Q: Which surface of the target, a PRELI/MSF1 domain-containing protein from Stachybotrys, does this nanobody cover? Both chains are numbered sequentially.

Target: MKVFSNTVTFDYSWDEVSTANWRKYGPWNNKSEHVIAVDTLSREVDPSTGILRTERLITCKQSAPEWIKSMMGSKCDESYVFEASYVDPSNKTLTMVSQNLTWSNLVSVQEEVVYRPASAAQTQFLQSARITALCGGWQRIKNGIEDTLVTRFRENAVKGREGFERVLEMSRIVFAEERARQQAAGMI

Starting nanobody: DVQLVESGGGLVQPGGSLRLSCAASGRTSGIALMGWFRQAPGKAREFVVAISSNGGTADAVSLEGRFTISRDNAKNTVYLQINSLRPEDTAVYYCASLALVLGPGSPQLIPNDYWGQGTLVTVSS

Predicted complex (target, then binder):
Amino acid sequence: MKVFSNTVTFDYSWDEVSTANWRKYGPWNNKSEHVIAVDTLSREVDPSTGILRTERLITCKQSAPEWIKSMMGSKCDESYVFEASYVDPSNKTLTMVSQNLTWSNLVSVQEEVVYRPASAAQTQFLQSARITALCGGWQRIKNGIEDTLVTRFRENAVKGREGFERVLEMSRIVFAEERARQQAAGMI
Amino acid sequence: DVQLVESGGGLVQPGGSLRLSCAASGRTSGIALMGWFRQAPGKAREFVVAISSNGGTADAVSLEGRFTISRDNAKNTVYLQINSLRPEDTAVYYCASLALVLGPGSPQLIPNDYWGQGTLVTVSS
Repeated sequence: MKVFSNTVTFDYSWDEVSTANWRKYGPWNNKSEHVIAVDTLSREVDPSTGILRTERLITCKQSAPEWIKSMMGSKCDESYVFEASYVDPSNKTLTMVSQNLTWSNLVSVQEEVVYRPASAAQTQFLQSARITALCGGWQRIKNGIEDTLVTRFRENAVKGREGFERVLEMSRIVFAEERARQQAAGMI
Repeated sequence: DVQLVESGGGLVQPGGSLRLSCAASGRTSGIALMGWFRQAPGKAREFVVAISSNGGTADAVSLEGRFTISRDNAKNTVYLQINSLRPEDTAVYYCASLALVLGPGSPQLIPNDYWGQGTLVTVSS
């Protein structure tokens, strides 16, 4: 098992981040084109805490490589990630926990992301991932697979941040236009 | 794209040794494994041996340790040393690579592979 960790500060309030997060896989994100479906499996508010828990299934299109087919016989044409998110407005935290479902017999990748205020106008992003190679009978290559994926995770974290930054930018513009419209109409 | 070019195949006598080479070029970043497969006439392609990016190896148990993989990172080349050759080792030997990529913004695992054209090894008396 190897661990990747990353911390970033966004120049957006927690309210902006928590709102924009629902569009993370939407058309404003030019780094999410591999995602073909996002399905909400459940959404519940805990009445005692006010915490919103949402479960989503993220689907990407892909073909199984011949190396994998030769060794494992996989026929999967899609890949799936499970995501559970927790919005806690009282403590101003957004926690997201994700797990790959496809290829999990080859590699398990568990990701946790926490968004919390750094200031009134800034949000801290804390990311960690646990990468475990599960190649049965191939014990000697596990560390190499894990090291490769840590490097790829670090590289892809930059792309993921860029994509979400675009979503945040668009969300800010949309909200500024709505406030201007409401002010002109005397509603605020 | 990754391109893989095998060399070193040929005719050898039983009990002999042979060294195959596979040179990788193109986008070699993200390759988690390189390895060798073989296909004997009329048989399915079978796994022989693999090496990870940091030098860990795995081989097929049925080959009794006669097949050793090594790599030269400076040349982006892997080698297959075949010892104590037997007639049943006659096959086309394929170099292959497996890249593991993660989707941006989520832990989507995206495996990709690339294959060489193969090099023939014939073992006969």

A: It covers the target's helices around W67 and I141 to N156, while CDR3 reaches strands bearing V81 and V109. Every structure and effect described here comes from computational prediction, not measurement.

Q: Do S to R at position 53, V to D at 101 and D to E at 113 give firmer predicted binding than the starting design?

A: Yes, firmer, and this becomes the running best. In CDR3, D101 turns a glancing contact into a salt bridge with target R152 and hydrogen-bonds to target N156. E113 keeps its predecessor's backbone hydrogen bonds to target E66 and W67, despite E66's like charge, while CDR2's R53 gives up serine's hydrogen bonds. The new charge pair plausibly helps, but no mutation is isolated.

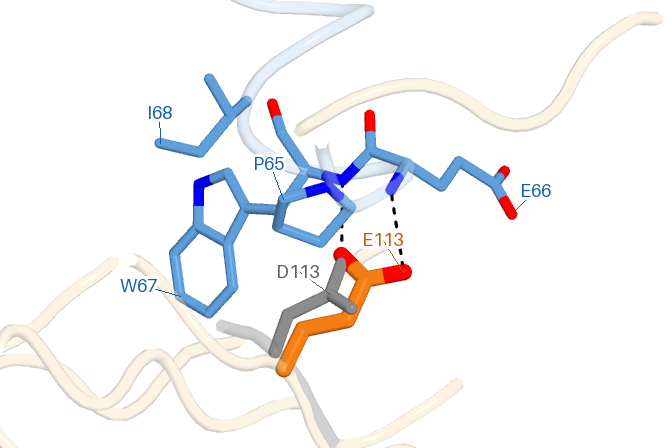
D to E at 113 beside target P65, E66 and W67, with the old side chain gray, the new orange and target residues blue. These views use one predicted model apiece and draw its polar contacts as dashes; the text follows the consensus of the predictions, so the two can differ.

Q: Any predicted binding penalty from G to S at 30, S to L at 52 and D to Q at 59?

A: Yes, a large one, with no reliable pose to inspect. Binder S52 sits against target I141, where leucine might crowd, while positions 30 and 59 start with little or no contact.

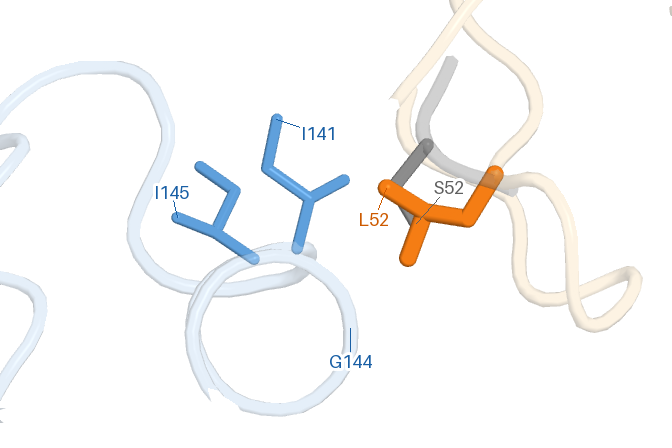
S to L at 52 near target I141, G144 and I145.

Q: Is the variant with S to G at 106 expected to bind more or less avidly than the running best?

A: About equally, so it is not kept. This CDR3 serine only grazes target V81, E111 and F153, and glycine still grazes E111, so there seems little to lose.

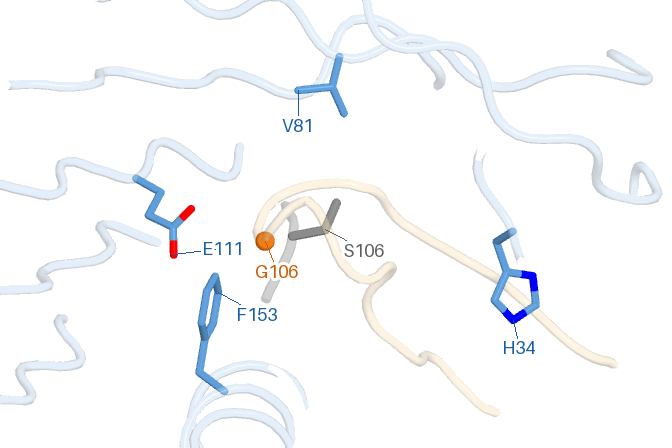
S to G at 106 near target V81, E111 and F153.

Q: Tell me whether L to I at 98, G to L at 103 and G to D at 105 make predicted binding better or worse.

A: Worse. Binder I98 still meets target W67, and L103 gains contact with target H34 and V35. However, D105 loses glycine's backbone hydrogen bond to target N156, and binder D101 loses its bond there too, which may outweigh the added packing.

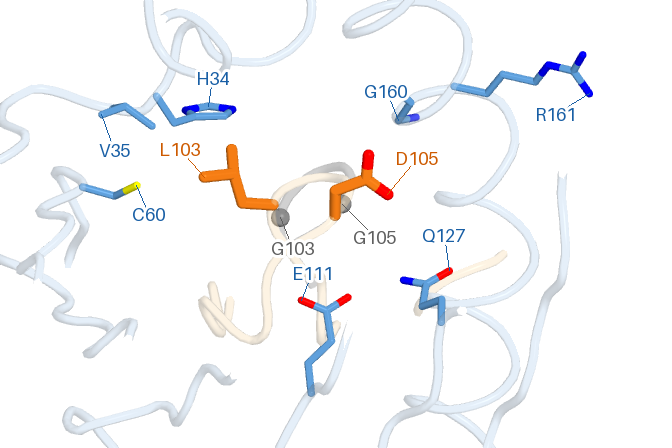
G to D at 105 and G to L at 103 near target H34, V35 and G160.

Q: Does N to P at 112 hold the target more firmly in the model?

A: No, far less firmly. Neither residue has a steady target contact, yet binder R45 loses its salt bridge to target E66, and binder G105 its bond to target N156. Proline's constrained backbone may distort CDR3.

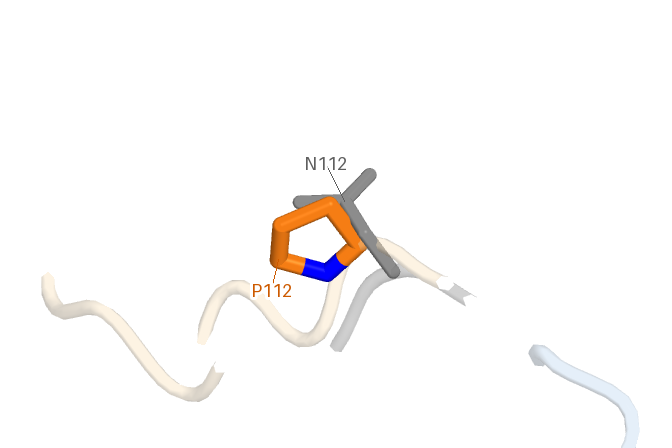
N to P at 112, with no target residue close enough to draw.

Q: Is there a computed penalty for G to L at 103 alone?

A: None; it's a bonus, and the new running best. Leucine rests against target H34 and N156, which glycine only brushes, and neighbouring binder L102 and P104 gain contacts with target I131 and F153 respectively. Fuller packing probably explains the gain, and the earlier setback involving this leucine likely stems from its companion mutations.

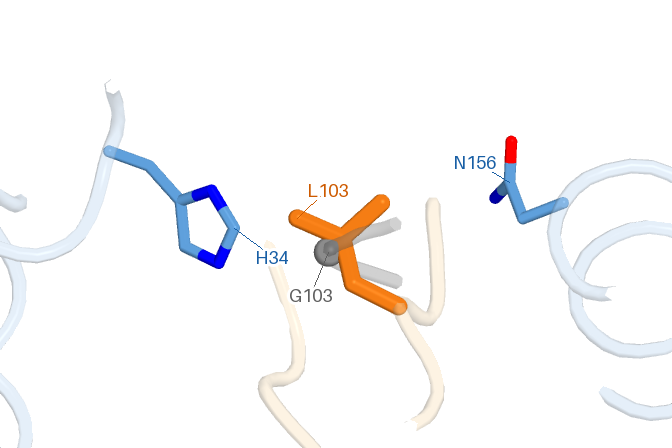
G to L at 103 beside target H34 and N156.

Q: With that leucine present, does S to G at 106 make modelled binding more or less avid?

A: Far less avid. Binder S106 now nestles against target Y25, I58 and V81. Glycine forfeits those contacts, and binder residues 102 to 104 lose some of theirs. The same mutation apparently becomes costly once the loop seats its serine against the target.

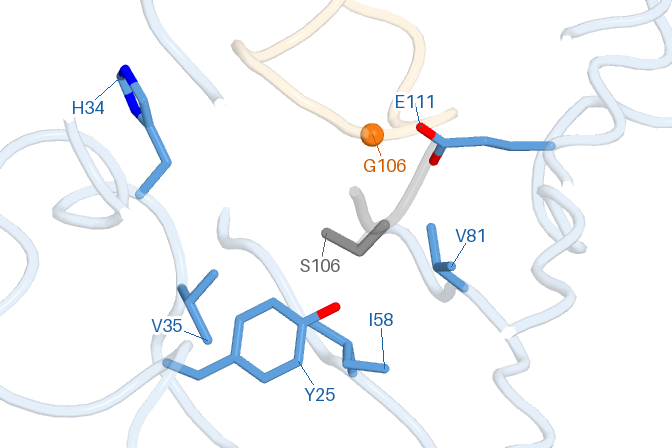
S to G at 106 near target Y25, I58 and V81.

Q: Is predicted binding better or worse with S to D at 52, P to S at 107 and E to D at 113?

A: Worse. Binder D52 adds a hydrogen bond to target G144's backbone, and D113 keeps its backbone bonds but packs less. S107 hydrogen-bonds to target S98 while losing proline's contacts with target Q99 and E111. The new bonds may not repay the lost packing.

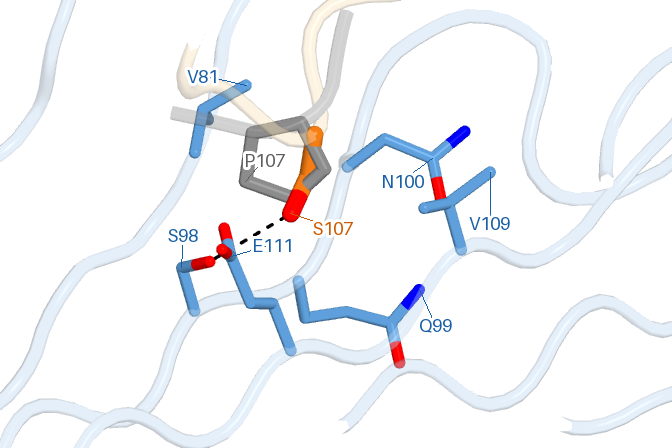
P to S at 107 near target V81, S98 and V109.

Q: Should we expect a firmer hold from P to G at 104, S to G at 106 and N to Y at 112?

A: No, the predicted hold is weaker. The glycines give up proline's contacts with target F153, N156 and A157 and serine's with target Y25, I58 and V81, probably loosening the loop. Binder Y112 finds no steady partner.

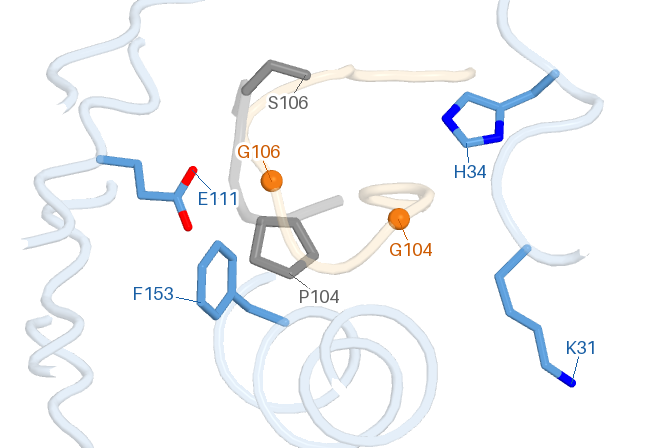
P to G at 104 and S to G at 106 near target K31, H34, E111 and F153, with the old binder overlaid on the new pose.

Q: Any modelled cost from G to F at 30, I to V at 31 and L to K at 33?

A: Yes, a heavy one, and the pose shifts. In CDR1, F30 meets target T148 as V31 leaves it. K33 keeps leucine's contact with target W67 but not I141, and binder F47 leaves target W138. A charge may suit this hydrophobic patch poorly.

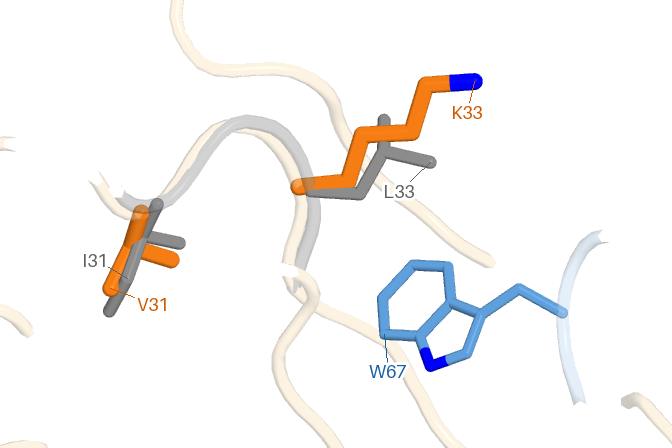
L to K at 33 and I to V at 31 near target W67, with the old binder overlaid on the new pose.

Q: Do G to S at 30, S to G at 106 and N to Y at 112 raise or lower predicted binding?

A: They lower it sharply. Binder S30 settles against target R152 and Y112 has no steady contact, while G106 again loses target Y25, I58 and V81. That glycine alone produces a large drop, so it could account for this one.

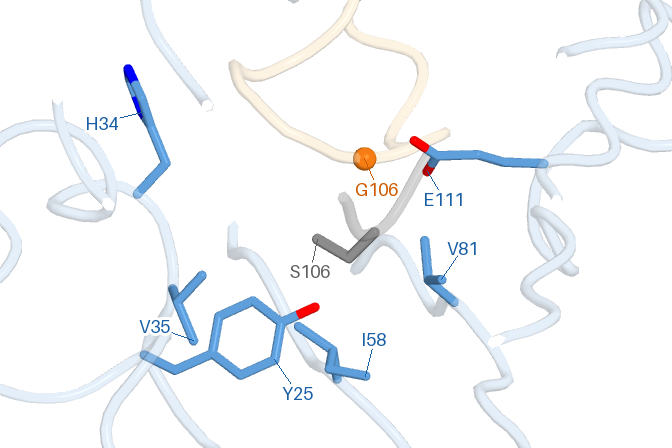
S to G at 106 with target Y25, I58 and V81 nearby.

Q: Tell me whether computed binding is better or worse after S to I at 52, L to H at 100 and P to D at 111.

A: Far worse, and no dependable pose emerges. In the running best, binder S52 touches target I141, L100 touches target L149, and P111 lies against target P65, I68 and W103. Polar replacements on those last two hydrophobic patches are plausible culprits.

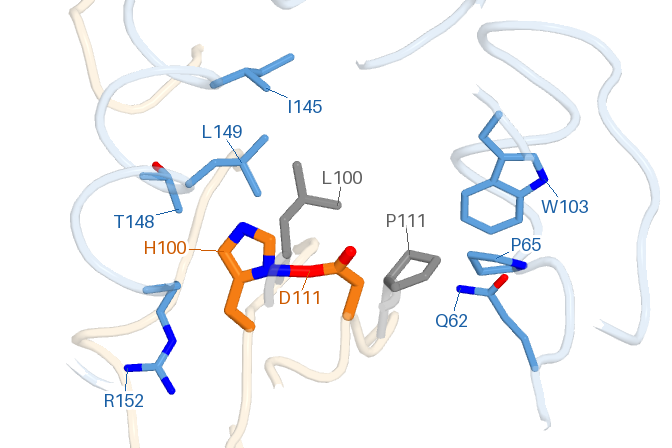
P to D at 111 and L to H at 100 near target P65, W103 and L149, with the variant overlaid on the earlier pose.

Q: Is the predicted grip firmer with T to W at 57, G to N at 105 and I to H at 110?

A: No, much weaker. Binder W57 and H110 gain hydrogen bonds to target R140 and Q62 respectively. N105 keeps glycine's backbone bond to target Y25 but loses the one to E111, and binder residues 102 to 104 shed contacts. Disturbed loop packing may outweigh the additions.

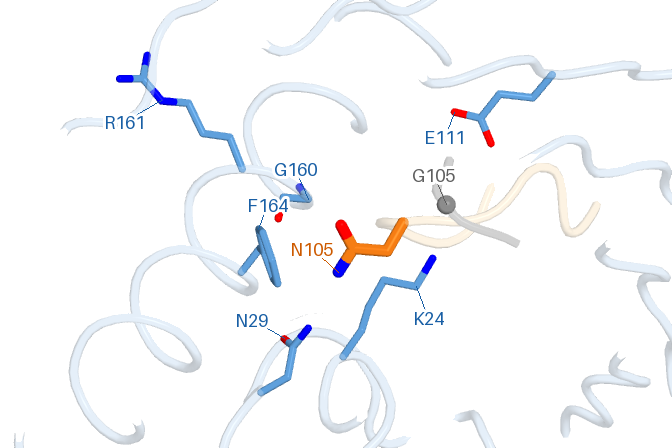
G to N at 105 near target K24, E111 and G160.

Q: Any expected penalty from Q to I at 108?

A: None, and no bonus either, so the running best stands. Isoleucine keeps the contact with target C60 and trades a hydrogen bond to target S79 for packing against H34, apparently an even exchange.

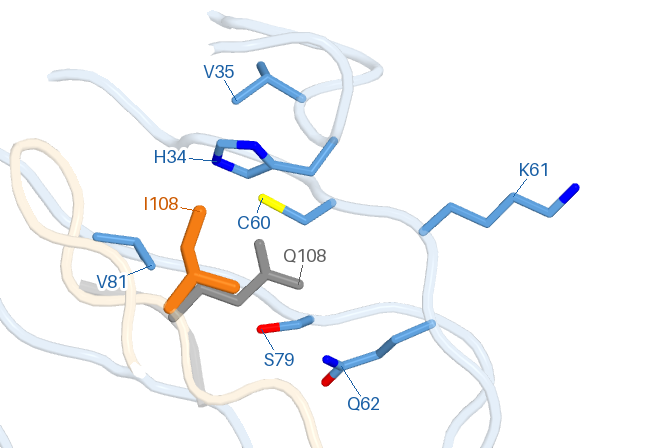
Q to I at 108 near target H34, C60 and S79.

Q: Is modelled binding more or less avid with L to P at 98, G to H at 105 and S to N at 106?

A: Much less avid. All three keep their contacts, and the latter two add some, so local contacts don't explain it. Elsewhere, binder L33 and F37 lose target W67, and binder R45 loses its salt bridge. Proline may reshape the base of CDR3.

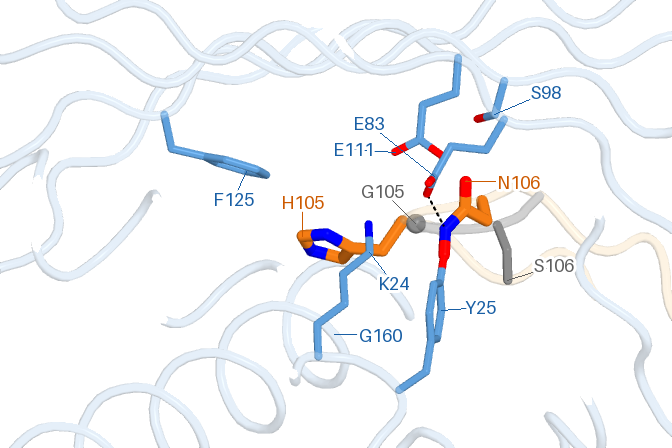
G to H at 105 and S to N at 106 near target Y25, F125 and G160.

Q: Do D to N at 101, P to G at 104 and Q to F at 108 leave predicted binding better or worse?

A: Worse. Binder F108 spreads across target I58 to C60 and S79 to V81. But N101 reduces the salt bridge with target R152 to a hydrogen bond, and G104 loses proline's packing on target F153. Those losses may dominate.

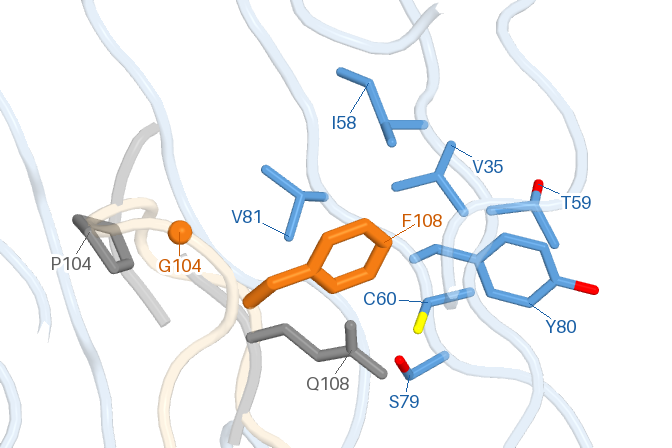
Q to F at 108 and P to G at 104 near target I58, C60 and V81.

Q: Do S to P at 97, L to F at 98 and L to Y at 102 give firmer computed binding?

A: No, far weaker, with no trustworthy pose. Binder positions 97 and 98 border target W67, and L102 fits among target V109, I131, L149 and F153. Larger rings may not fit, or proline may bend the loop.

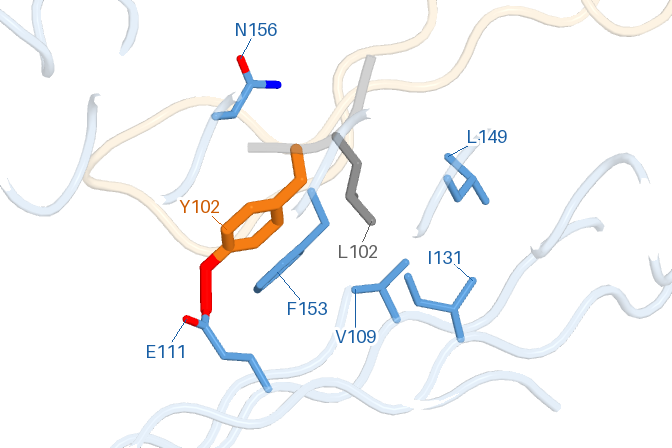
L to Y at 102 among target V109, I131, L149 and F153.

Q: Which design is best overall?

A: The one with S to R at 53, V to D at 101, G to L at 103 and D to E at 113. Its interface is confidently modelled, and its predicted binding far exceeds the starting design's.

Final nanobody: DVQLVESGGGLVQPGGSLRLSCAASGRTSGIALMGWFRQAPGKAREFVVAISRNGGTADAVSLEGRFTISRDNAKNTVYLQINSLRPEDTAVYYCASLALDLLPGSPQLIPNEYWGQGTLVTVSS

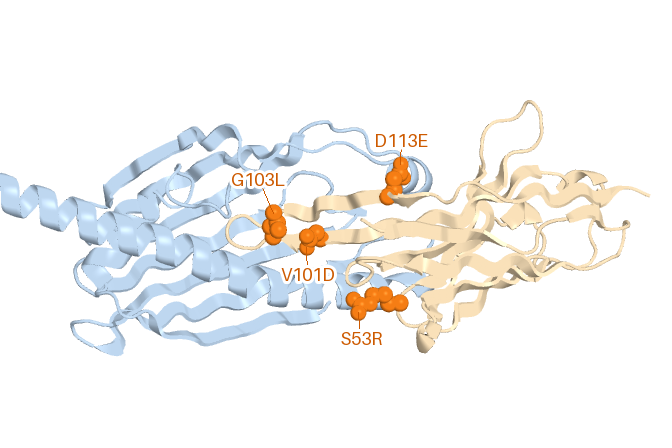
The final complex, with the target pale blue, the binder pale orange and mutated side chains as orange spheres.

Q: What does this target want from a binder?

A: The predictions favor hydrophobic cover for target W67 from binder L33, F37 and L98, and a closely packed CDR3, with leucines at 100, 102 and 103 and prolines at 104, 107 and 111. An acid at binder 101 complements target R152, while binder R45 pairs with target E66. Single mutations give the clearest guidance: leucine at 103 helps, serine at 106 then matters, and 108 accepts glutamine or isoleucine.

The predictions disfavor proline at 112, and glycine at 106 alongside L103. Less certainly, since these changes come in groups, they argue against polar residues at 33, 100 and 111, bulky ones at 52 and 102, and replacing G105.